# Nanobody replacements against KhpA

The target is the RNA-binding protein KhpA from Bacillota.

Target sequence: MNEIVEYIAKVLVAKPEDVEVITEQNDGIVDIKLLVNSEDMGKVIGKQGKIANSIRSILKACAIKEQKKVNLVIDSK

Starting nanobody, numbered sequentially along the chain: QVQLQESGGGLVQAGGSLRLSCAVSGISLSGVEIYWYRQAPGKQRELVAIITVSEKTYYADSAKGRFTISRDNTKNTVYLQMDNLKPEDTAVYYCNAQEGLDEYWGQGTQVTVSS

Computed backbone of the complex, before any changes:
Amino acid sequence: MNEIVEYIAKVLVAKPEDVEVITEQNDGIVDIKLLVNSEDMGKVIGKQGKIANSIRSILKACAIKEQKKVNLVIDSK
Amino acid sequence: QVQLQESGGGLVQAGGSLRLSCAVSGISLSGVEIYWYRQAPGKQRELVAIITVSEKTYYADSAKGRFTISRDNTKNTVYLQMDNLKPEDTAVYYCNAQEGLDEYWGQGTQVTVSS
Repeated sequence: MNEIVEYIAKVLVAKPEDVEVITEQNDGIVDIKLLVNSEDMGKVIGKQGKIANSIRSILKACAIKEQKKVNLVIDSK
Repeated sequence: QVQLQESGGGLVQAGGSLRLSCAVSGISLSGVEIYWYRQAPGKQRELVAIITVSEKTYYADSAKGRFTISRDNTKNTVYLQMDNLKPEDTAVYYCNAQEGLDEYWGQGTQVTVSS
């Protein structure tokens, strides 16, 4: 799950070297934090918010398949 | 039940200011990302501003330098201060909350800027 988030973010942003994905897993809950350069927040969210929502939809599908609960936080460095 | 309620919209002359509020109930703001979007008639909805879980802010180019997003966790409310308003800012403004993988929308508040 974190590899998909990292790959998508690095493709979209101007500073892929600043992309960091932090994952914690406890008791069937996977907490994913995507960090990007502050200038890249708009690129990850998308002008209409649809890019971030697509990432969330992919994670929902993965969570169902793996029978886990997944959370995503998008933040900047 | 999570609810977002926008307020503070209205009619204002160009160069004026408005402060929008987004009152959030059913969840705490401490773990939530808040987005402001706007949609003008006949146009697609566009991102205006973000305040993150760590309280960092991002602004679209159209808002940068004129709009300020903030939040008051004790009132569970997010604000959008809009200064130096232009007719191009005329739109319905929506707040949007992201909690984990869940998304919540307000019903919007109309902002009309006359020349």

Every structure and binding effect described here is a computational prediction, not a measurement.

## Candidate 1: lysine 56 to tyrosine

With this CDR2 replacement, the binder is predicted to badly underperform the incumbent, the starting nanobody. The lysine hydrogen-bonds to the backbone of target Ser76; the tyrosine bonds to the Ser38 backbone instead and lies against Met41 and Ser76. Elsewhere, binder Tyr35, Tyr37 and Gln44 lose contacts while Leu47 and Tyr58 gain some, so the cost may lie in this rearrangement.

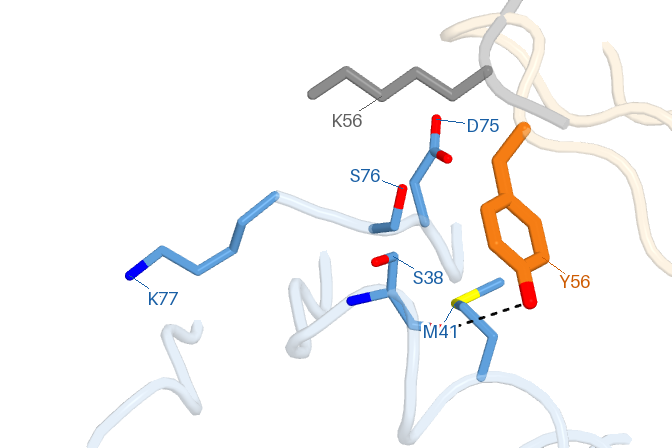
Lysine 56 to tyrosine near target Ser38, Met41 and Ser76, with the old side chain gray, the new one orange and target residues blue. Here and below, any dashes link polar atoms that lie close in one sampled model; the description keeps to bonds found in a majority of the models.

## Candidate 2: glutamate 99 to tyrosine

The binder with this CDR3 replacement is a comparable predicted hit to the incumbent. Neither side chain holds a steady target contact, which probably explains the indifference. Binder Gly100 gains a backbone hydrogen bond to target Leu72, but the incumbent stays.

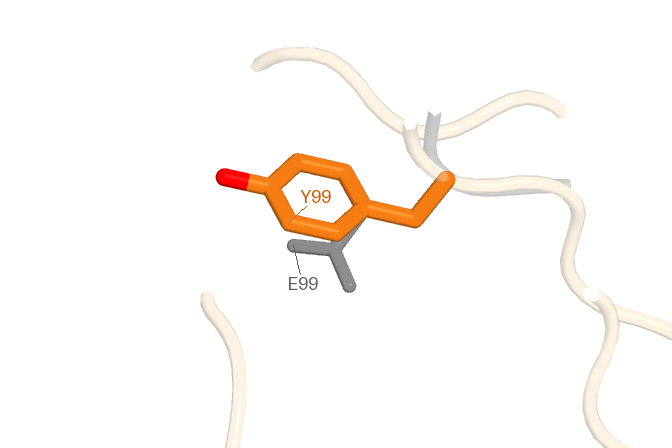
Glutamate 99 to tyrosine, with no target residue close enough to draw.

## Candidate 3: valine 53 to tyrosine

As far as predicted binding goes, this CDR2 replacement is detrimental. The tyrosine keeps valine's contact with target Val73 and adds a hydrogen bond to target Lys33. However, binder Ser54 loses its backbone bond to target Asp75, suggesting that the large ring displaces the loop.

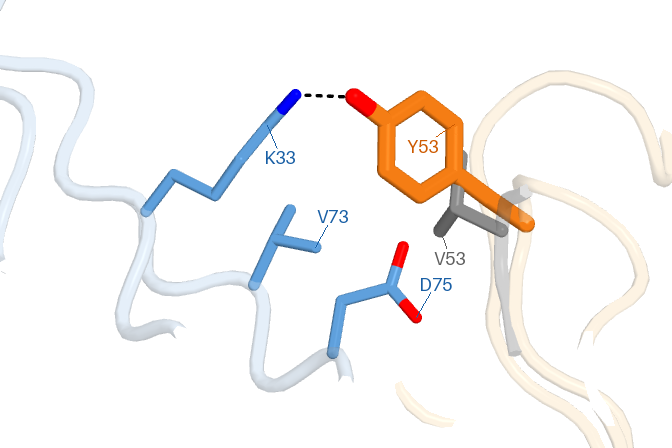
Valine 53 to tyrosine beside target Lys33, Val73 and Asp75.

## Candidate 4: threonine 52 to phenylalanine, valine 53 to proline

This CDR2 change hurts predicted binding. Proline preserves the contact with target Val73. Phenylalanine reaches target Met41, Ile45 and Ile74, but lacks the hydroxyl with which threonine bonds to Asp75. That loss is a plausible cause, though the replacements are not separated.

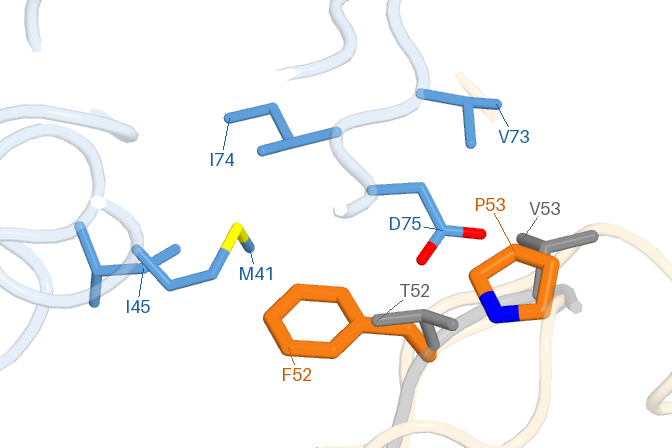
Phenylalanine 52 and proline 53 with target Met41, Ile45, Val73 and Asp75.

## Candidate 5: lysine 56 to arginine, glycine 100 to arginine, glutamate 103 to valine

Curator note: with these in place, the binder plausibly binds far worse in the model. The incumbent's Lys56 bonds to target Ser76, its Glu103 bonds to target Asn53, and its Gly100 grazes target Arg56, Asn71 and Leu72. The candidate cannot be placed reliably on the target, so no contact explains the result.

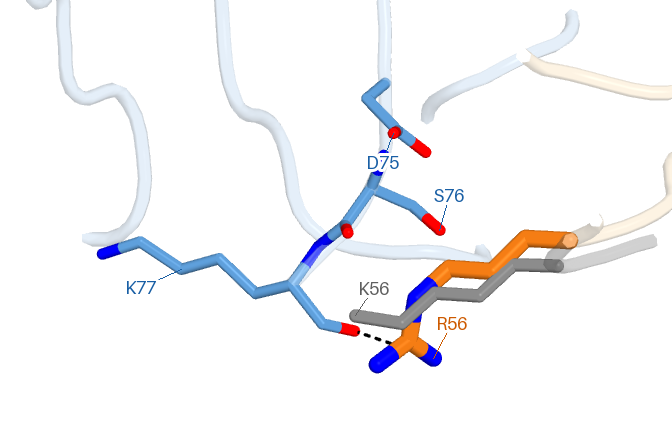
Lysine 56 to arginine near target Asp75, Ser76 and Lys77.

## Candidate 6: glutamate 33 to asparagine, isoleucine 50 to glycine, threonine 52 to isoleucine

As long as these are included, the binder is expected to fall far behind the incumbent. In CDR1, Glu33 forms a salt bridge with target Arg56 and bonds to the Ile74 backbone; in CDR2, Ile50 rests on target Ile45 and Thr52 bonds to Asp75. None of the new residues makes a steady contact, and the pose shifts. Losing these anchors together probably outweighs a new bridge from binder Glu103 to target Arg56.

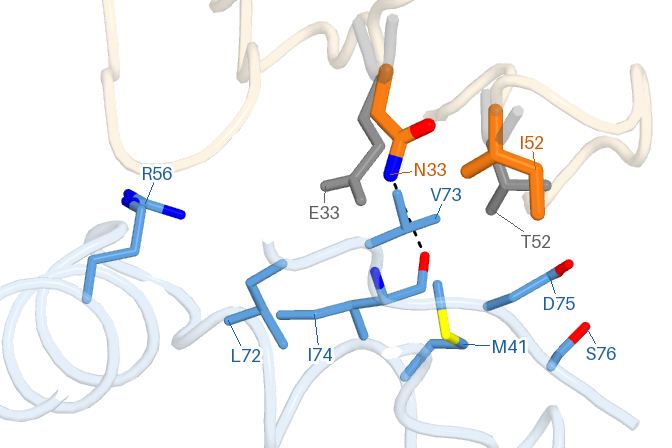
Asparagine 33 and isoleucine 52 with target Arg56, Ile74 and Asp75.

## Candidate 7: lysine 56 to glutamine

The binder with this replacement is a weaker predicted hit than the incumbent. The shorter, neutral glutamine only brushes target Asp75 and Ser76. It apparently offers nothing in exchange for lysine's hydrogen bond to the Ser76 backbone.

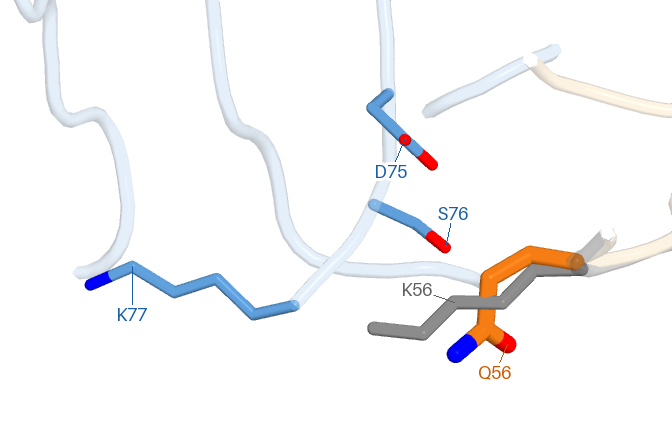
Lysine 56 to glutamine near target Asp75, Ser76 and Lys77.

## Candidate 8: isoleucine 50 to valine, valine 53 to isoleucine, serine 54 to aspartate

For modelled binding, this CDR2 set is detrimental. Binder Ile53 still meets target Val73, but the shortened Val50 hardly reaches Ile45. Aspartate trades serine's hydrogen bonds to target Asp75 for a salt bridge with target Lys33, leaving its negative charge beside Asp75. Repulsion and looser packing may both contribute.

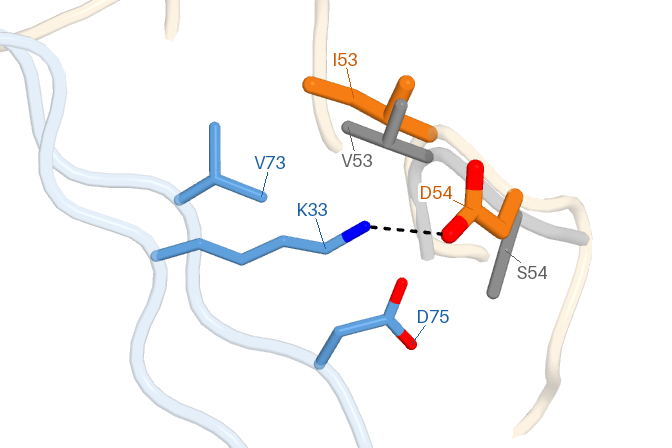
Aspartate 54 and isoleucine 53 with target Lys33, Val73 and Asp75.

## Candidate 9: valine 53 to proline, tyrosine 58 to leucine

The paired CDR2 change hurts computed binding. Proline retains target Val73, while leucine meets Gly42 and Ile45 where tyrosine covers Met41 and Gly42. In the binder framework, Gln44 releases target Gln48 and Tyr37 releases Gly49, although Leu47 gains a backbone bond to Gln48. The exchange seems unfavorable here.

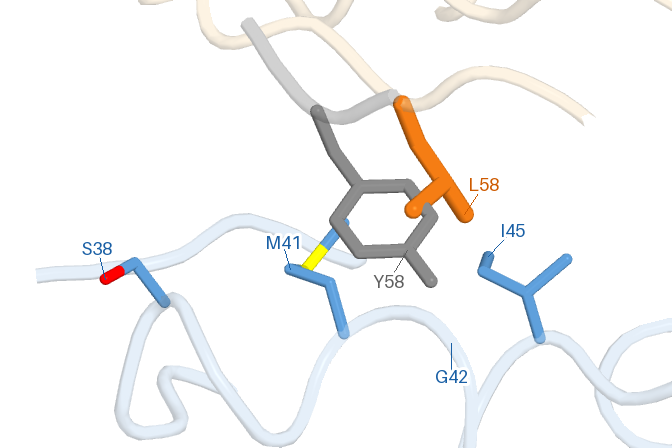
Tyrosine 58 to leucine beside target Met41, Gly42 and Ile45.

## Candidate 10: glutamate 33 to tyrosine

Curator note: with this replacement, predicted binding is far worse. Glutamate pairs with target Arg56 and bonds to the Ile74 backbone, whereas the tyrosine candidate finds no dependable pose. This lone replacement suggests that the site needs the carboxylate, cannot fit a ring, or both.

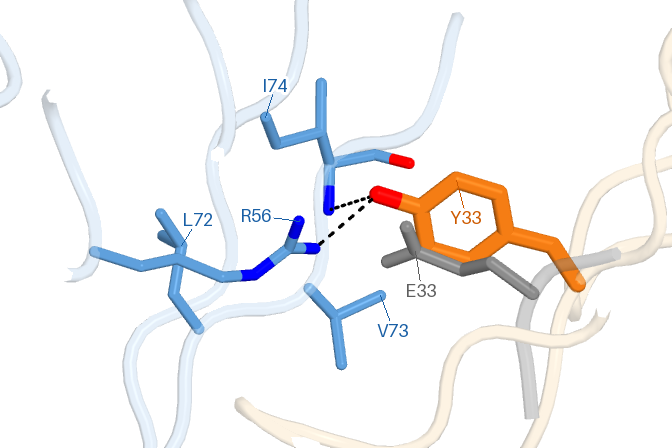
Glutamate 33 to tyrosine near target Arg56, Val73 and Ile74.

## Candidate 11: glycine 100 to isoleucine, leucine 101 to phenylalanine

With this CDR3 pair, the binder is predicted to underperform the incumbent. Leu101 lies between a target helix (Arg56, Leu59, Lys60) and a strand (Val70 to Leu72), its backbone bonded to Lys60. Ile100 takes over much of that site, while Phe101 sits against Lys60, Ala63 and Ile64 without the bond. The rearranged loop presumably fits less well.

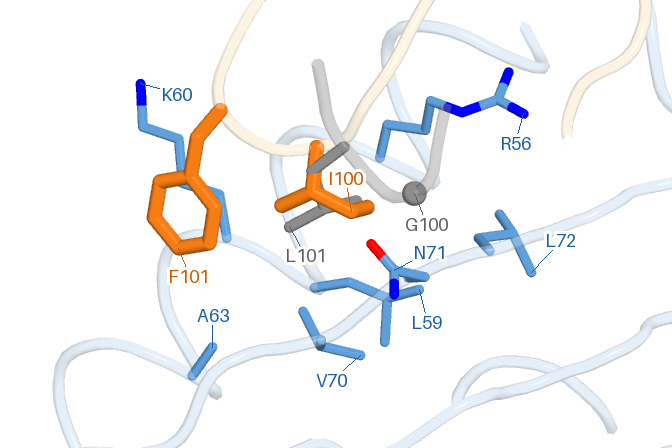
Isoleucine 100 and phenylalanine 101 near target Arg56, Lys60 and Val70, with the old binder laid onto the new pose.

## Candidate 12: glutamate 33 to methionine, glycine 100 to tryptophan, glutamate 103 to histidine

The binder with these replacements is a far weaker predicted hit, with no trustworthy pose. It gives up the glutamates that engage target Arg56 and Asn53, and adds great bulk at glycine. The result fits a need for binder Glu33, but does not isolate it.

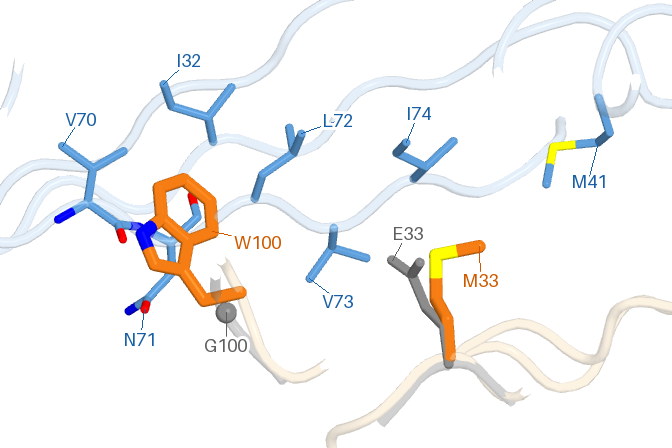
Tryptophan 100 and methionine 33 laid onto the earlier pose, near target Val70, Leu72 and Ile74.

## Candidate 13: aspartate 102 to glutamate

As far as predicted binding goes, this CDR3 replacement is neutral. Aspartate has no steady contact, and the longer glutamate just reaches target Lys60, apparently too loosely to matter. The starting nanobody remains the incumbent.

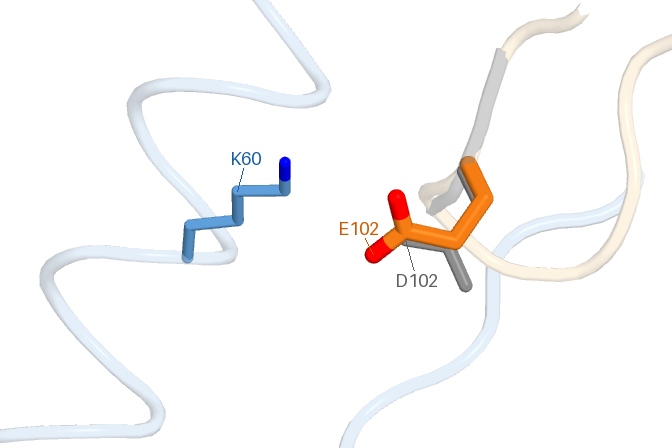
Aspartate 102 to glutamate near target Lys60.

## Candidate 14: valine 53 to proline, tyrosine 58 to leucine, glutamine 98 to phenylalanine

This change helps predicted binding, and the candidate becomes the incumbent. Pro53 meets target Val73 and Leu58 meets Met41. In CDR3, phenylalanine gives up glutamine's hydrogen bond to target Arg56 but still lies against it, as aromatic rings often do with arginine. Binder Tyr37 and Leu47 gain bonds to target Gln48 as Gln44 lets go, and Glu99 bridges to target Lys69. Candidate 9 differs only in lacking Phe98, so the phenylalanine earns the credit in this background.

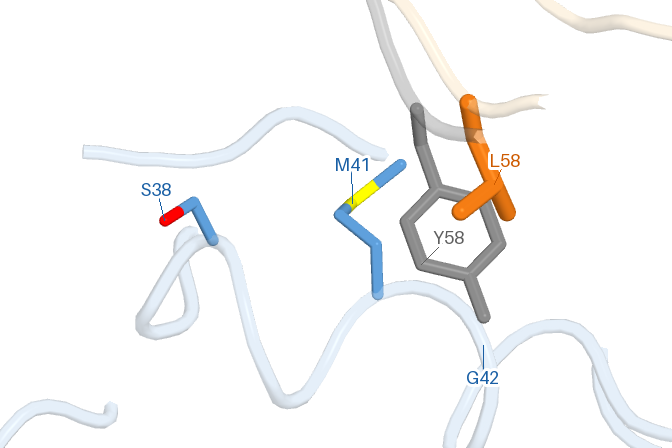
Tyrosine 58 to leucine beside target Ser38, Met41 and Gly42.

## Candidate 15: glutamate 103 to proline

Curator note: with this CDR3 replacement, the binder plausibly binds better in the model, and it becomes the incumbent. The glutamate by now only skims target Asn53, and proline makes no steady contact. Contacts do not explain the gain; proline may stiffen the loop in a useful shape.

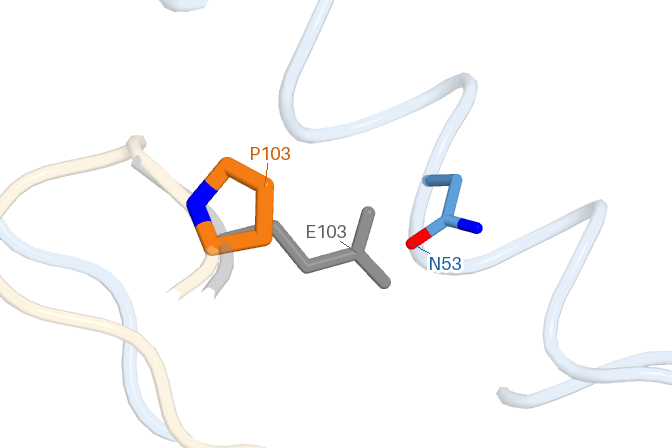
Glutamate 103 to proline near target Asn53.

## Candidate 16: isoleucine 50 to asparagine, leucine 58 to tyrosine

As long as this pair is included, the binder is predicted to trail the incumbent by a wide margin. Polar asparagine scarcely meets target Ile45, and the restored tyrosine covers Met41 and Gly42 where leucine now covers Gly42 and Ile45. Binder Tyr35 and Tyr37 also lose bonds to target Arg56 and Gln48. Uncovering hydrophobic Ile45 is a likely cost, shared between the replacements.

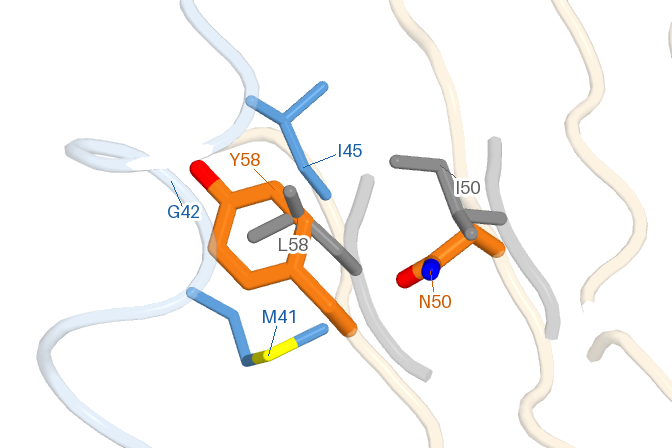
Tyrosine 58 and asparagine 50 with target Met41, Gly42 and Ile45.

## Candidate 17: lysine 56 to tyrosine, aspartate 102 to glutamate

The binder with this pair is a stronger predicted hit and becomes the incumbent. Lys56 now sits only loosely near target Ser76, whereas tyrosine bonds to the Ser38 backbone and nestles against Met41 and Ser76. Glu102 keeps the salt bridge that aspartate now makes with target Lys60.

Separately, on the starting nanobody, these replacements are strongly detrimental and neutral in the model, so context matters. Perhaps tyrosine fits because lysine's bond is already gone and the framework contacts have already rearranged.

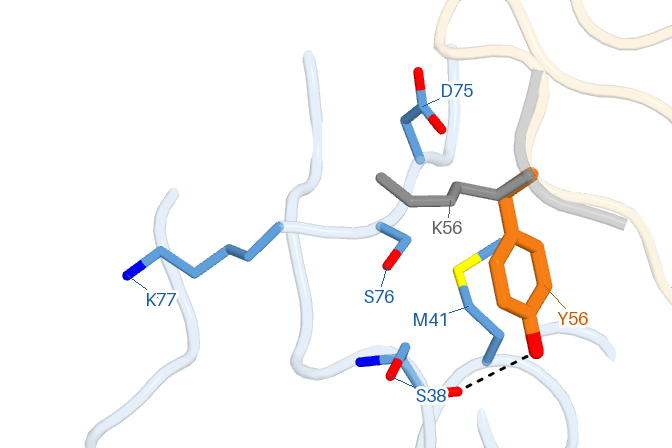
Lysine 56 to tyrosine beside target Ser38, Met41 and Ser76.

## Candidate 18: glycine 31 to arginine, glycine 100 to leucine

For computed binding, this pair is beneficial, and both are carried forward. In CDR1, a glycine that grazes target Val73 gives way to an arginine that bridges to target Asp31. Leu100 keeps glycine's backbone bond to target Asn71 and adds packing against Lys69, which loses its bridge to binder Glu99. Either new side chain could supply the gain.

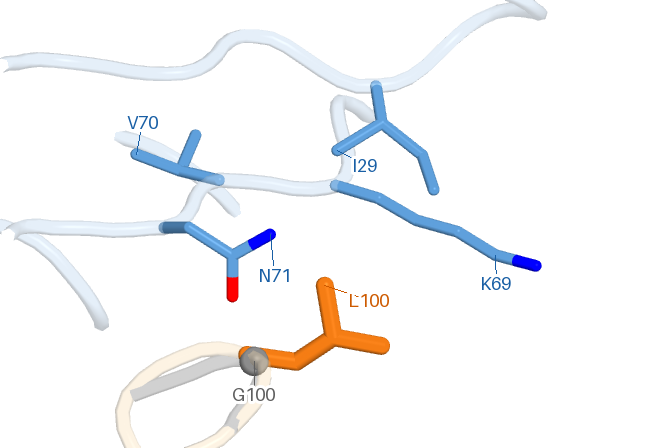
Glycine 100 to leucine near target Ile29, Lys69 and Asn71.

## Candidate 19: phenylalanine 98 to leucine, leucine 101 to isoleucine

This CDR3 change hurts predicted binding, so the incumbent stays. Leu98 still touches target Arg56, but without an aromatic face. Ile101 keeps target Arg56, Lys60 and Val70 while losing Leu59 and Asn71, suggesting that side-chain shape matters as well as hydrophobicity.

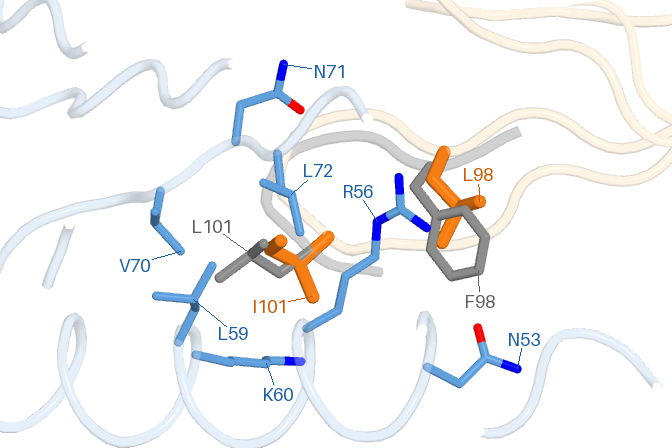
Isoleucine 101 and leucine 98 with target Arg56, Leu59, Lys60 and Val70.

## The final design

Candidate 18 is the best overall, with a confidently modelled interface and far better predicted binding than the start. It carries the new residues Arg31, Pro53, Tyr56, Leu58, Phe98, Leu100, Glu102 and Pro103.

Final sequence: QVQLQESGGGLVQAGGSLRLSCAVSGISLSRVEIYWYRQAPGKQRELVAIITPSEYTLYADSAKGRFTISRDNTKNTVYLQMDNLKPEDTAVYYCNAFELLEPYWGQGTQVTVSS

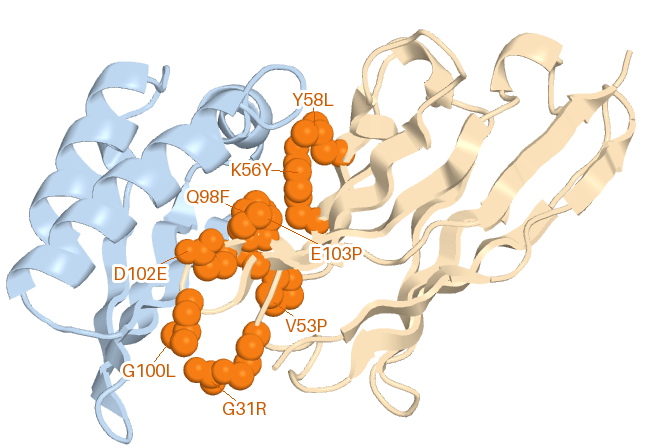
The final complex, with the target pale blue, the binder pale orange and side chains that differ from the start as orange spheres.

## What KhpA wants from a binder

The predictions favor surrounding target Arg56 with an acid at binder position 33, a hydrogen-bonding Tyr35 and an aromatic ring at 98. They favor leucine at 101 between helix and strand, isoleucine at 50 over target Ile45, small hydroxyl residues at 52 and 54 for target Asp75, and a compact nonpolar residue at 53 on target Val73.

Around this core, the best model pairs binder Arg31 with target Asp31 and Glu102 with target Lys60, lays Leu100 against target Lys69, and holds target Gln48 through framework Tyr37 and Leu47. Proline is favored at 103. Tyrosine at 56, facing target Ser38 and Met41, is favored only alongside other replacements.

The predictions disfavor removing Glu33 and putting tyrosine at 53. From combined replacements, they also caution against a smaller or polar residue at 50, an acid beside target Asp75, and reshaping Leu101. Extra contacts do not reliably pay for a lost anchor.